# Fitting a nanobody to ribonuclease VapC22

A tryptophan, the bulkiest amino acid, sits in a helix at one site on ribonuclease VapC22 from Moraxella, the target of this nanobody. All structures and binding effects here are computed, and only experiments could confirm them.

Target sequence: MLLLDTHIWIYWQNQQKLPQNIVNEIQNADGLAVSIISCWEVAQLIRKGKVGLPIKLEYWIELATANVKILPINKEIALLSERLDFHHKDPADRFIIATSIVYQMPVVSLDTVLPKYREIERLLIN

Starting nanobody: QVQLQESGGGLVQAGGSLRLSCAASGNTDALHLMGWYRQAPGKEREFVAAILRSGATAYADSVKGRFTISRDNAKNTVYLQMNSLKPEDTAVYYCASLDYGYWGQGTQVTVSS

Predicted starting complex, target first:
Amino acid sequence: MLLLDTHIWIYWQNQQKLPQNIVNEIQNADGLAVSIISCWEVAQLIRKGKVGLPIKLEYWIELATANVKILPINKEIALLSERLDFHHKDPADRFIIATSIVYQMPVVSLDTVLPKYREIERLLIN
Amino acid sequence: QVQLQESGGGLVQAGGSLRLSCAASGNTDALHLMGWYRQAPGKEREFVAAILRSGATAYADSVKGRFTISRDNAKNTVYLQMNSLKPEDTAVYYCASLDYGYWGQGTQVTVSS
């Protein structure tokens, strides 16, 4: 089971180009998951004009979550996200990292800031 | 390039059924995200249904439970089964490869009272 960060999820769902090692990891995984915060982050990116989707968000979400497990933010994840060192200003990244830690689930990301979190050193796939 | 050919439109009584087909030819890689849109006179084109190559589907609320999108990947064909048709479903129905922006010519569906 692999946790995808928001950008990896968008690229995977839309069949956009990803590094071959990332493609291989996702294809060989037993399953895929995203945090519920990634749904919010997609909506935010569209509103800000940073991401375009081929169809409206409500339909894209239905397609993109059909074969991907959505992980909720529980109290452990919420509290841990604030105890992490603040390498990211945006709390969405810390929620994803906290989700990876609490579930002990490897996280797939190309974010250059994620390696700064010692807590996910053995969980990060990049 | 991909070419899309719709068929199966026509005139039908309210409560009736039609099955639309969309045959694709050309580069099959363009057939990942396929869908149906419709446009009634004087209205904007609106989403009806979409399907991924995997078989995952999405529907507009106005057609959910009445319409079923399906595909046969071996034939490069997408279908729209339309049941319990209403006069409000009257429109030109377009098939599309949505991730690449290819569109068919459209097929007329007319639902009479």
């Amino acid at each position: 089971m692999l946790l995808l960060d928001t950008h990896i999820w968008i690229y995977w769902q839309n069949q956009q180009k990803l590094p071959q090692n990332i493609v291989n990891e996702i294809q060989n995984a037993d399953g895929l998951a995203v945090s519920i915060i990634s749904c919010w982050e997609v909506a935010q990116l569209i509103r800000k004009g940073k991401v375009g989707l081929p169809i409206k968000l409500e339909y894209w979400i239905e397609l993109a979550t059909a074969n991907v497990k959505i992980l909720p933010i529980n109290k452990e994840i919420a509290l841990l996200s604030e105890r992490l060192d603040f390498h990211h200003k945006d709390p969405a990244d810390r929620f994803i990292i906290a989700t990876s830690i609490v579930y002990q689930m490897p996280v797939v990301s190309l974010d250059t800031v994620l390696p700064k979190y010692r807590e996910i050193e053995r969980l990060l796939i990049n | 390039q991909v070419q899309l050919q719709e068929s199966g439109g026509g005139l039908v009584q309210a409560g009736g059924s039609l099955r639309l087909s969309c045959a694709a030819s050309g580069n099959t890689d363009a057939l990942h995200l396929m869908g149906w849109y419709r446009q009634a006179p004087g209205k904007e084109r609106e989403f009806v249904a979409a399907i991924l190559r995997s078989g995952a589907t999405a529907y507009a609320d106005s057609v959910k439970g009445r319409f079923t999108i399906s595909r046969d990947n071996a034939k490069n064909t997408v279908y729209l089964q339309m049941n319990s048709l209403k006069p409000e479903d009257t429109a030109v129905y377009y098939c599309a490869s949505l991730d690449y922006g290819y569109w068919g010519q459209g097929t007329q569906v007319t639902v009479s009272s």

Numbering is sequential along each chain, rather than by an antibody scheme. The target's site comprises helical W12, Q13, N14, Y59, E62, L63 and A66, and loop residues Q15, P54, I55 and N67. Every mutation is made in the binder, on the running best, which begins as the starting nanobody.

## Variant 1

In CDR2, binder A50 grazes target L63 and S54 grazes target N67, while D99 in CDR3 has no lasting contact. What do A50M, S54Y and D99L do to predicted affinity?

Prediction: They lower it sharply, and no reliable complex emerges. Methionine may crowd the space beside target L63, but any of the three could be responsible.

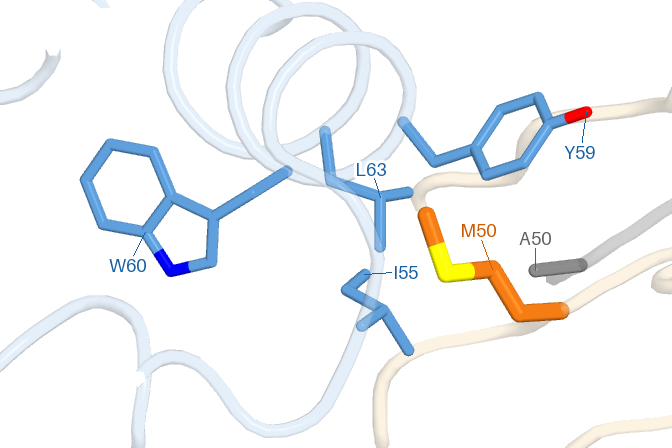
A50M near target I55, Y59, W60 and L63, with the old side chain gray, the new one orange and target residues blue, as in all close-ups. Dashes in these pictures mark polar contacts in a single prediction; the text counts only contacts that most of the models share.

## Variant 2

Binder L52 in CDR2 rests against target L63, while A50 and S54 skim target L63 and N67. Might the A50W, L52Q, S54E variant be expected to bind more poorly?

Prediction: Yes, far poorer binding is expected, with no dependable placement. Tryptophan may need much more room than the alanine site offers.

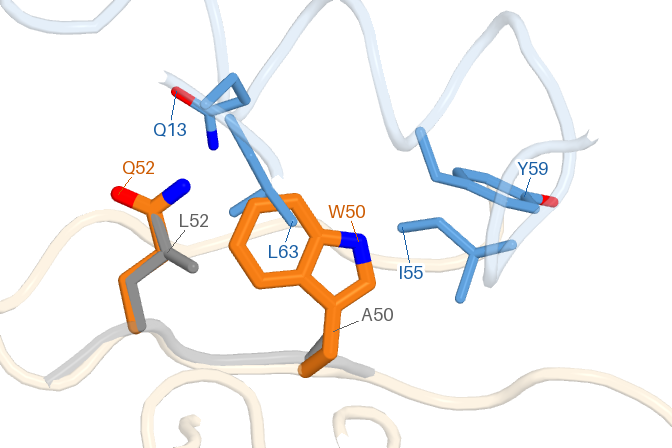
L52Q and A50W, overlaid on the earlier pose, with target Q13, I55, Y59 and L63.

## Variant 3

Binder A58 in CDR2 lies against target Y59 and L63, and A50 brushes that leucine. If we swap in A50V and A58Y, does the modelled binder hold on any differently?

Prediction: Yes, it loses hold badly, and its position becomes uncertain. Enlarging both alanines may push the binder off the target helix.

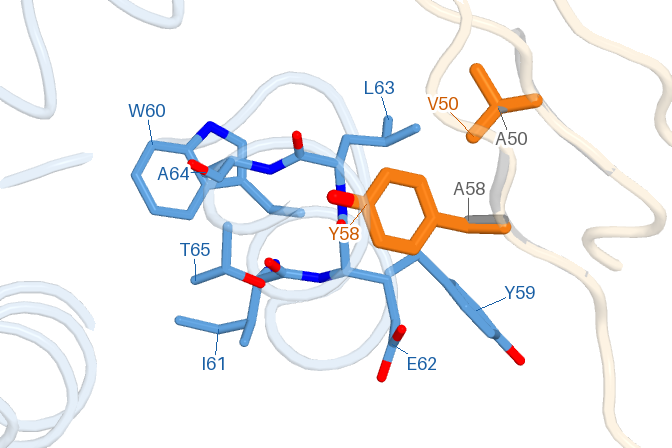
A58Y and A50V, overlaid on the earlier pose, with target Y59, E62 and L63.

## Variant 4

Binder L33 in CDR1 covers target P54 and I55, and A50 lightly meets target L63. Is the L33K, A50G variant a poorer predicted binder than the running best?

Prediction: Yes, much poorer, without a trustworthy pose. Lysine brings charge to a nonpolar patch, and glycine may loosen the binder's strand.

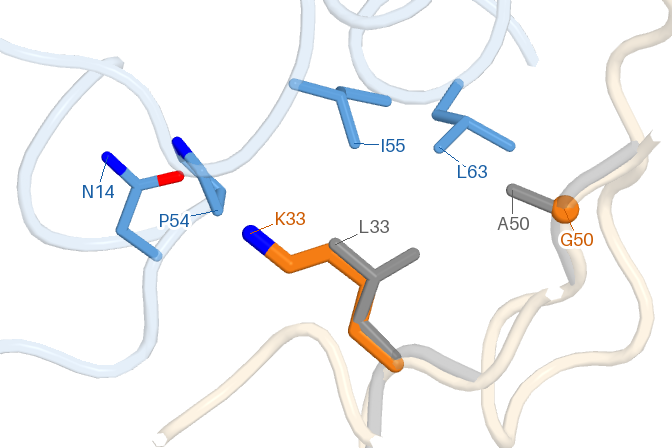
L33K and A50G, overlaid on the earlier pose, with target P54, I55 and L63.

## Variant 5

Binder L33 contacts target P54 and I55, L98 in CDR3 shares that isoleucine, and A58 meets target Y59 and L63. What do L33M, A58L and L98F do to computed affinity?

Prediction: They lower it greatly, leaving no convincing complex. All three replacements are hydrophobic, so shape probably matters as well as greasiness.

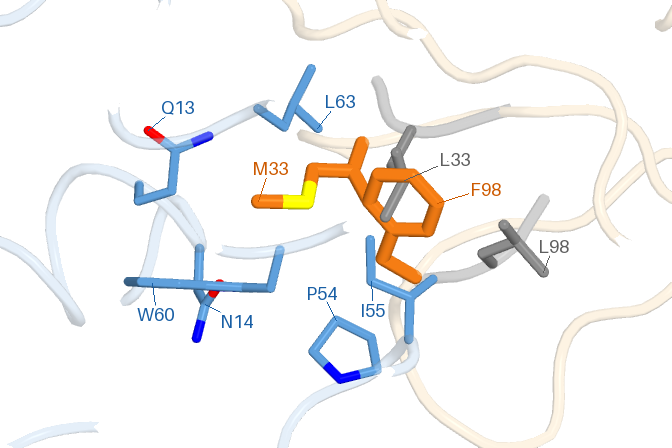
L33M and L98F with target P54, I55, W60 and L63.

## Variant 6

In CDR2, binder A56 skims target L63 and A66, and T57 skims target L63. Might the A56G, T57F variant be expected to bind more poorly?

Prediction: Yes, much more poorly. Binder F57 settles against target A66, while G56 only grazes target L63, A66 and N67. These contacts do not explain the drop, though glycine may make the loop floppier.

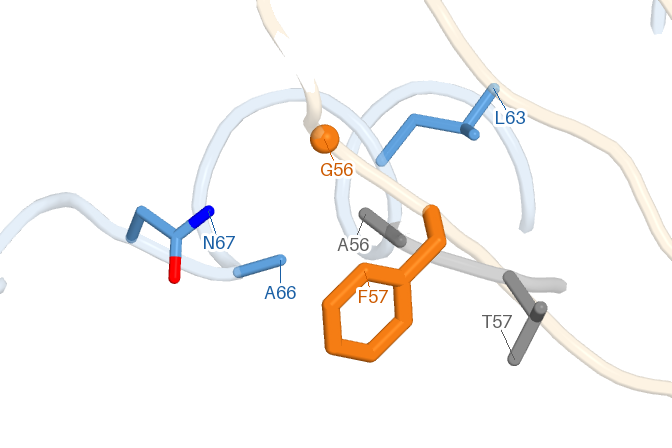
T57F and A56G with target L63, A66 and N67.

## Variant 7

Binder S54 brushes target N67, and A58 rests on target Y59 and L63. The binder's own Y59, in CDR2, grazes the target's Y59. With S54N, A58L and Y59F, does the modelled hold change?

Prediction: Yes, it weakens severely, and no pose is credible. A58L also appears in variant 5, hinting that leucine is too long here, though it is never tested alone.

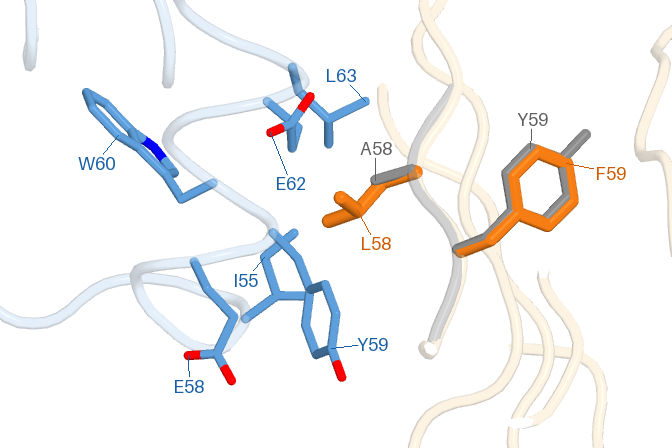
A58L and Y59F, overlaid on the earlier pose, with target Y59, E62 and L63.

## Variant 8

Binder A58 sits against target Y59 and L63, while D99 finds no consistent partner. Is the A58V, D99S variant a poorer predicted binder than the running best?

Prediction: No, it is a better binder and becomes the running best. Binder V58 keeps alanine's contacts and reaches target E62, while S99 brushes target P54. Compact valine plausibly fills a shallow space, and removing a charge near the nonpolar loop may also help.

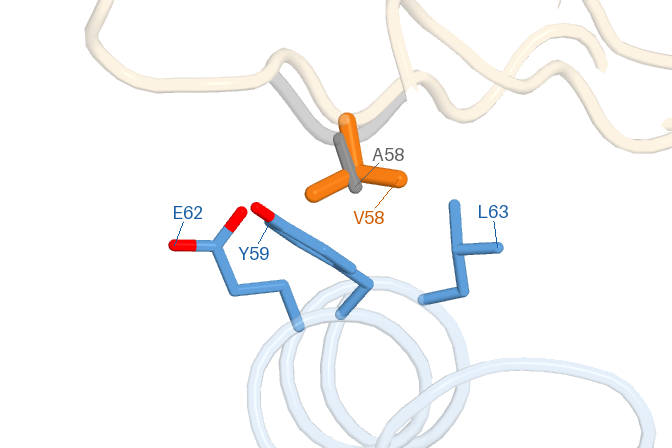
A58V with target Y59, E62 and L63.

## Variant 9

In CDR2, binder L52 leans on target L63, R53 has no stable contact, and S54 grazes target N67. What do L52S, R53W and S54D do to predicted affinity?

Prediction: They raise it, and all three carry forward. Binder W53 lies against target W12 and Q15, and D54 hydrogen-bonds to target N67. Binder S52 only skims target Q13 and L63, but A56 now presses on that leucine. The broad ring and the aspartate's pairing with an amide probably outweigh binder H32's lost hydrogen bonds to target Q15 and the Q13 backbone.

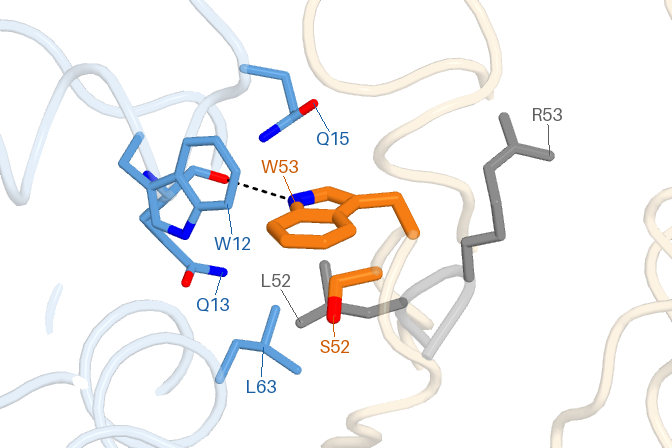
R53W and L52S with target W12, Q13, Q15 and L63.

## Variant 10

Binder H32 in CDR1 touches target Q15 and hydrogen-bonds to the target's N14 backbone. Binder S52 skims target Q13 and L63, and D54 bonds to target N67. Might H32N, S52R and D54E be expected to weaken binding?

Prediction: Yes, greatly. Binder R52 bonds to target Q13 and lies along L63, but N32 keeps only the Q15 contact, and E54 merely grazes target N67. Binder W53 leaves target W12, and A56 slips from target L63. The longer side chains may displace CDR2.

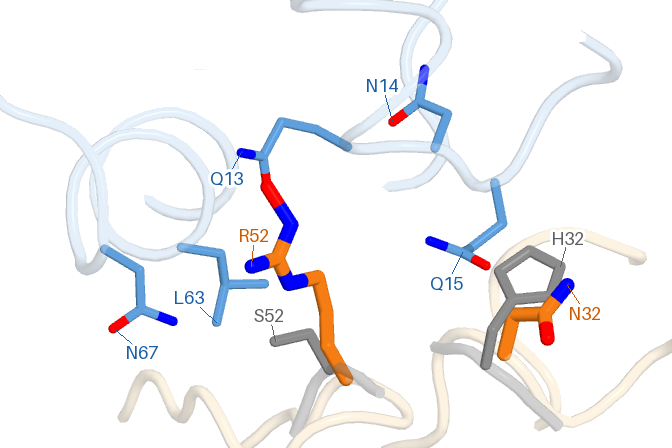
S52R and H32N with target Q13, N14, Q15 and L63.

## Variant 11

Binder D54 hydrogen-bonds to target N67, binder Y59 grazes target Y59, and binder L98 contacts target I55. If we swap in D54S, Y59L and L98I, does the modelled hold change?

Prediction: Yes, it weakens greatly. Binder I98 touches target P54 and I55, and L59 stays marginal. However, S54 loses the hydrogen bond and W53 parts from target W12, suggesting that aspartate helps position its neighbor.

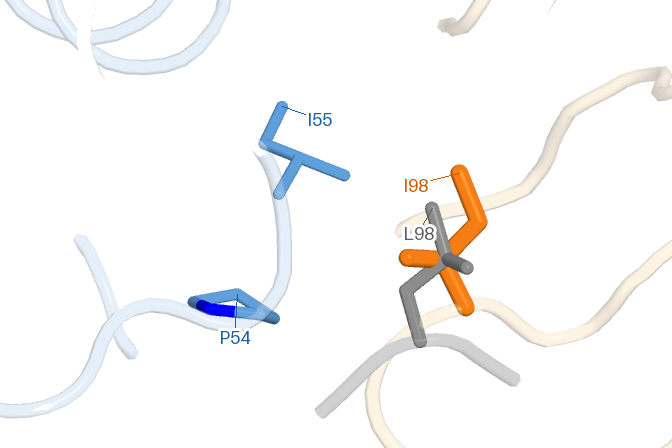
L98I with target P54 and I55.

## Variant 12

Binder H32 meets target Q15 and the N14 backbone, while W53 rests on target W12 and Q15. Is the H32Y, W53L variant a poorer predicted binder than the running best?

Prediction: Yes, far poorer. Binder Y32 preserves histidine's interactions and adds packing against target N14, but L53 makes no lasting contact. Losing the tryptophan's broad face is the likelier cause.

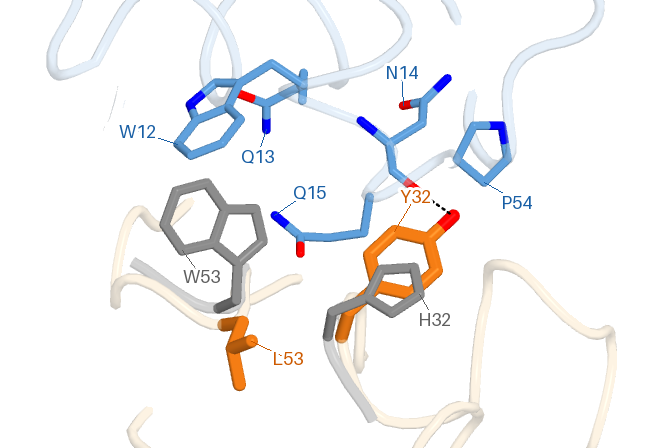
H32Y and W53L with target W12, N14 and Q15.

## Variant 13

Binder D54 hydrogen-bonds to target N67, and L98 sits against target I55. What do D54Y and L98M do to computed affinity?

Prediction: They lower it steeply. Binder M98 keeps target I55, Y54 rests on target N67 without bonding, and the backbones of binder D29 and H32 bond to target Q15. Yet binder W53 loses target W12 and Q15, and A56 loses target L63, so tyrosine may unseat CDR2.

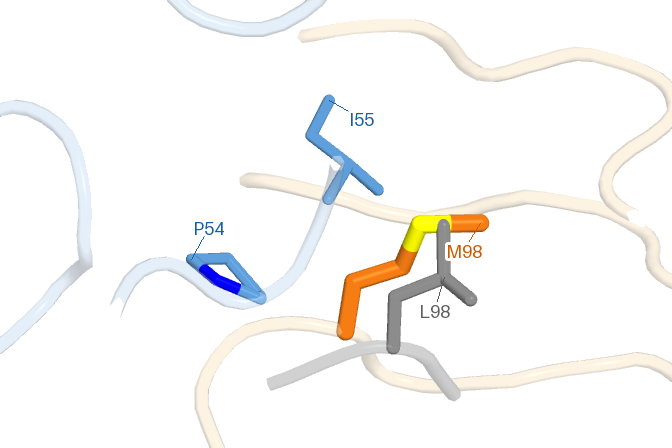
L98M with target P54 and I55.

## Variant 14

Binder D54 bonds to target N67, and binder Y59 brushes target Y59. Might the D54Y, Y59L variant be expected to bind more poorly?

Prediction: Yes, far more poorly. Binder Y54 contacts and hydrogen-bonds to target W12, while L59 remains peripheral. Binder framework residue F47 gains target I55, and S99 bonds to the target's N14 backbone. But binder W53 again loses target W12 and Q15, suggesting that the neighboring rings compete for space.

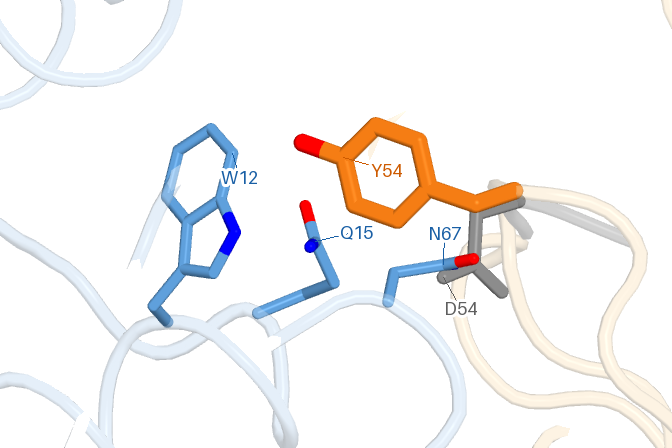
D54Y with target W12, Q15 and N67.

## Variant 15

Binder H32 touches target Q15 and bonds to the target's N14 backbone, while S99 skims target N14 and P54. With H32P and S99N, does the modelled binder hold on any differently?

Prediction: Yes, it holds on better, and this becomes the running best. Binder P32 gives up the hydrogen bond but keeps target Q15, N99 fits against target P54, and L33 regains target I55. Proline may stiffen CDR1 while asparagine extends CDR3's reach; their contributions cannot be separated.

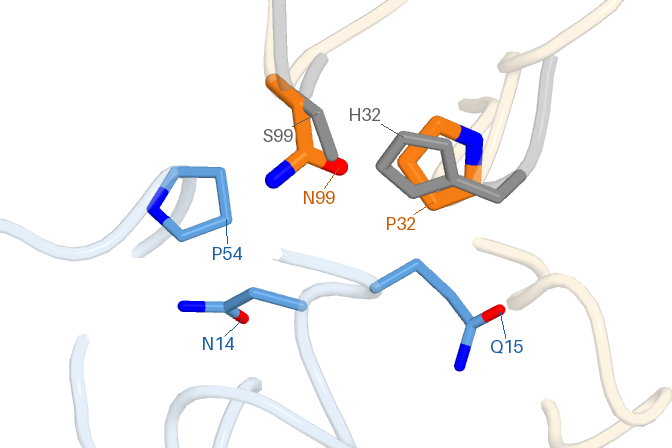
H32P and S99N with target N14, Q15 and P54.

## Variant 16

Binder W53 lies against target W12 and Q15 and now hydrogen-bonds to the target's Q13 backbone. Binder A56 contacts target L63. Is the W53I, A56L variant a poorer predicted binder than the running best?

Prediction: Yes, much poorer. Binder I53 only grazes target Q15, L56 shifts to target A66 and N67, and D54 loses its bond to that asparagine. Isoleucine lacks tryptophan's flat ring and side-chain hydrogen-bond donor, and leucine may crowd the aspartate.

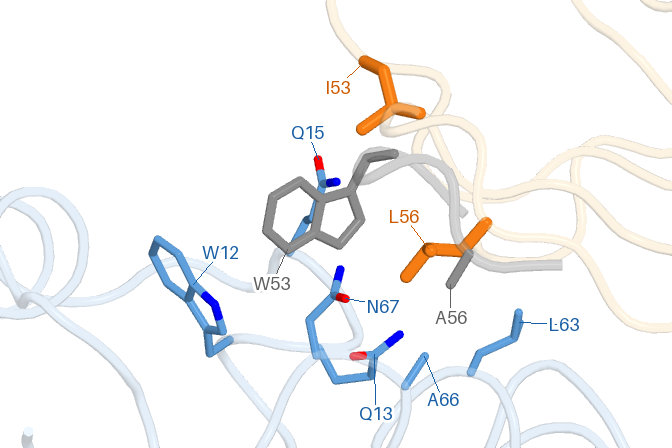
A56L and W53I with target W12, Q13, Q15, L63, A66 and N67.

## Variant 17

Binder W53 engages target W12, Q13 and Q15, and D54 bonds to target N67. What do W53L and D54Q do to predicted affinity?

Prediction: They lower it sharply. Binder L53 again finds no steady partner, and Q54 just brushes target Q15. Binder A56 and N99 also come away from target L63 and P54, respectively, as though losing these CDR2 anchors loosens the wider interface.

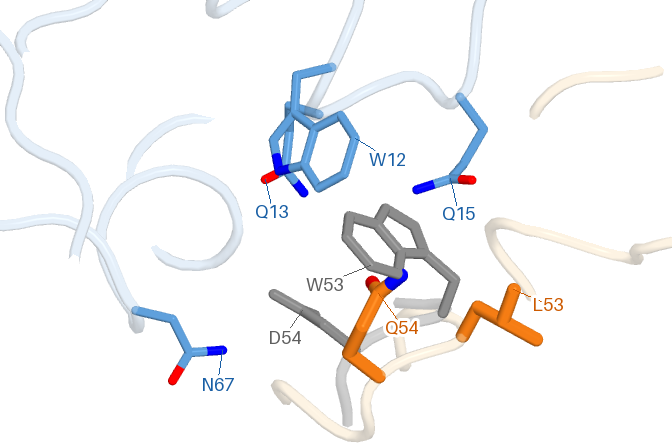
W53L and D54Q with target W12, Q13, Q15 and N67.

## Variant 18

Binder L33 covers target P54 and I55, S52 skims target Q13 and L63, and V58 nestles against target Y59, E62 and L63. Might L33I, S52T and V58F be expected to weaken binding?

Prediction: Yes, severely, with no reliable complex. Phenylalanine may overfill position 58, as tyrosine and leucine seem to, though the other mutations could contribute.

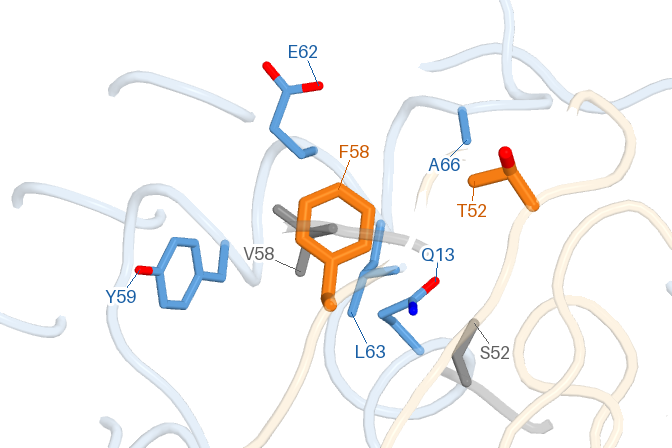
V58F and S52T with target Q13, Y59, E62, L63 and A66.

## Variant 19

Binder P32 rests on target Q15, binder Y59 grazes target Y59, and binder N99 meets target P54. If we swap in P32L, Y59W and N99D, does the modelled hold change?

Prediction: Yes, it weakens. Binder L32 keeps target Q15, W59 stays marginal and F47 gains target I55, but D99 only skims target P54. The restored charge or the loss of proline's rigidity may be responsible.

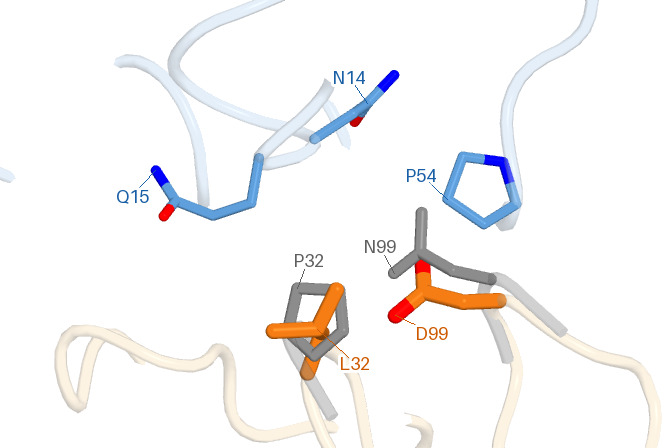
P32L and N99D with target N14, Q15 and P54.

## What the target wants

Variant 15 is the overall best, with a confidently modelled interface and far better predicted binding than the start. It carries H32P, L52S, R53W, S54D, A58V and D99N.

Final nanobody: QVQLQESGGGLVQAGGSLRLSCAASGNTDALPLMGWYRQAPGKEREFVAAISWDGATVYADSVKGRFTISRDNAKNTVYLQMNSLKPEDTAVYYCASLNYGYWGQGTQVTVSS

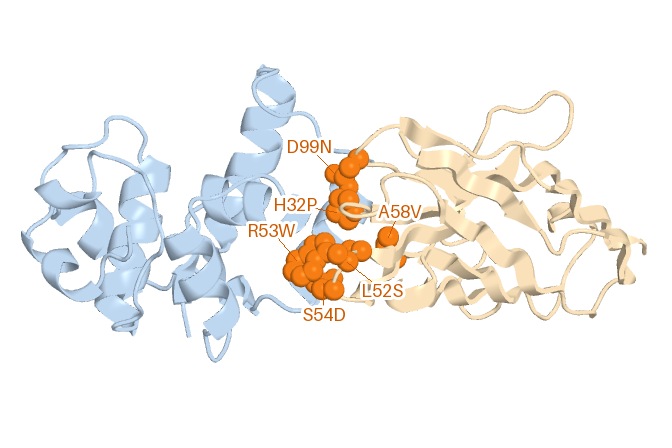
The final complex, with the target pale blue, the binder pale orange and side chains that differ from the start as orange spheres.

Mutations always come in groups, so preferences at single positions are inferences. In CDR2, the predictions favor tryptophan at binder position 53, spanning target W12 and Q15 and bonding to the Q13 backbone, beside an aspartate at 54 that hydrogen-bonds to target N67. Around target L63, they favor small binder side chains: A50, S52, A56 and V58. Binder F47 joins V58 against target Y59.

On the target's P54 and I55 loop, the predictions favor binder leucines at 33 and 98 and a neutral asparagine at 99, with binder P32 against target Q15 nearby.

They disfavor aliphatic replacements for binder W53, substitutions of D54, anything bulkier than valine at 58, and changes to A50 or the two leucines. A new contact is not enough: variants that gain one while pulling binder W53 off target W12 are all predicted to bind far more weakly.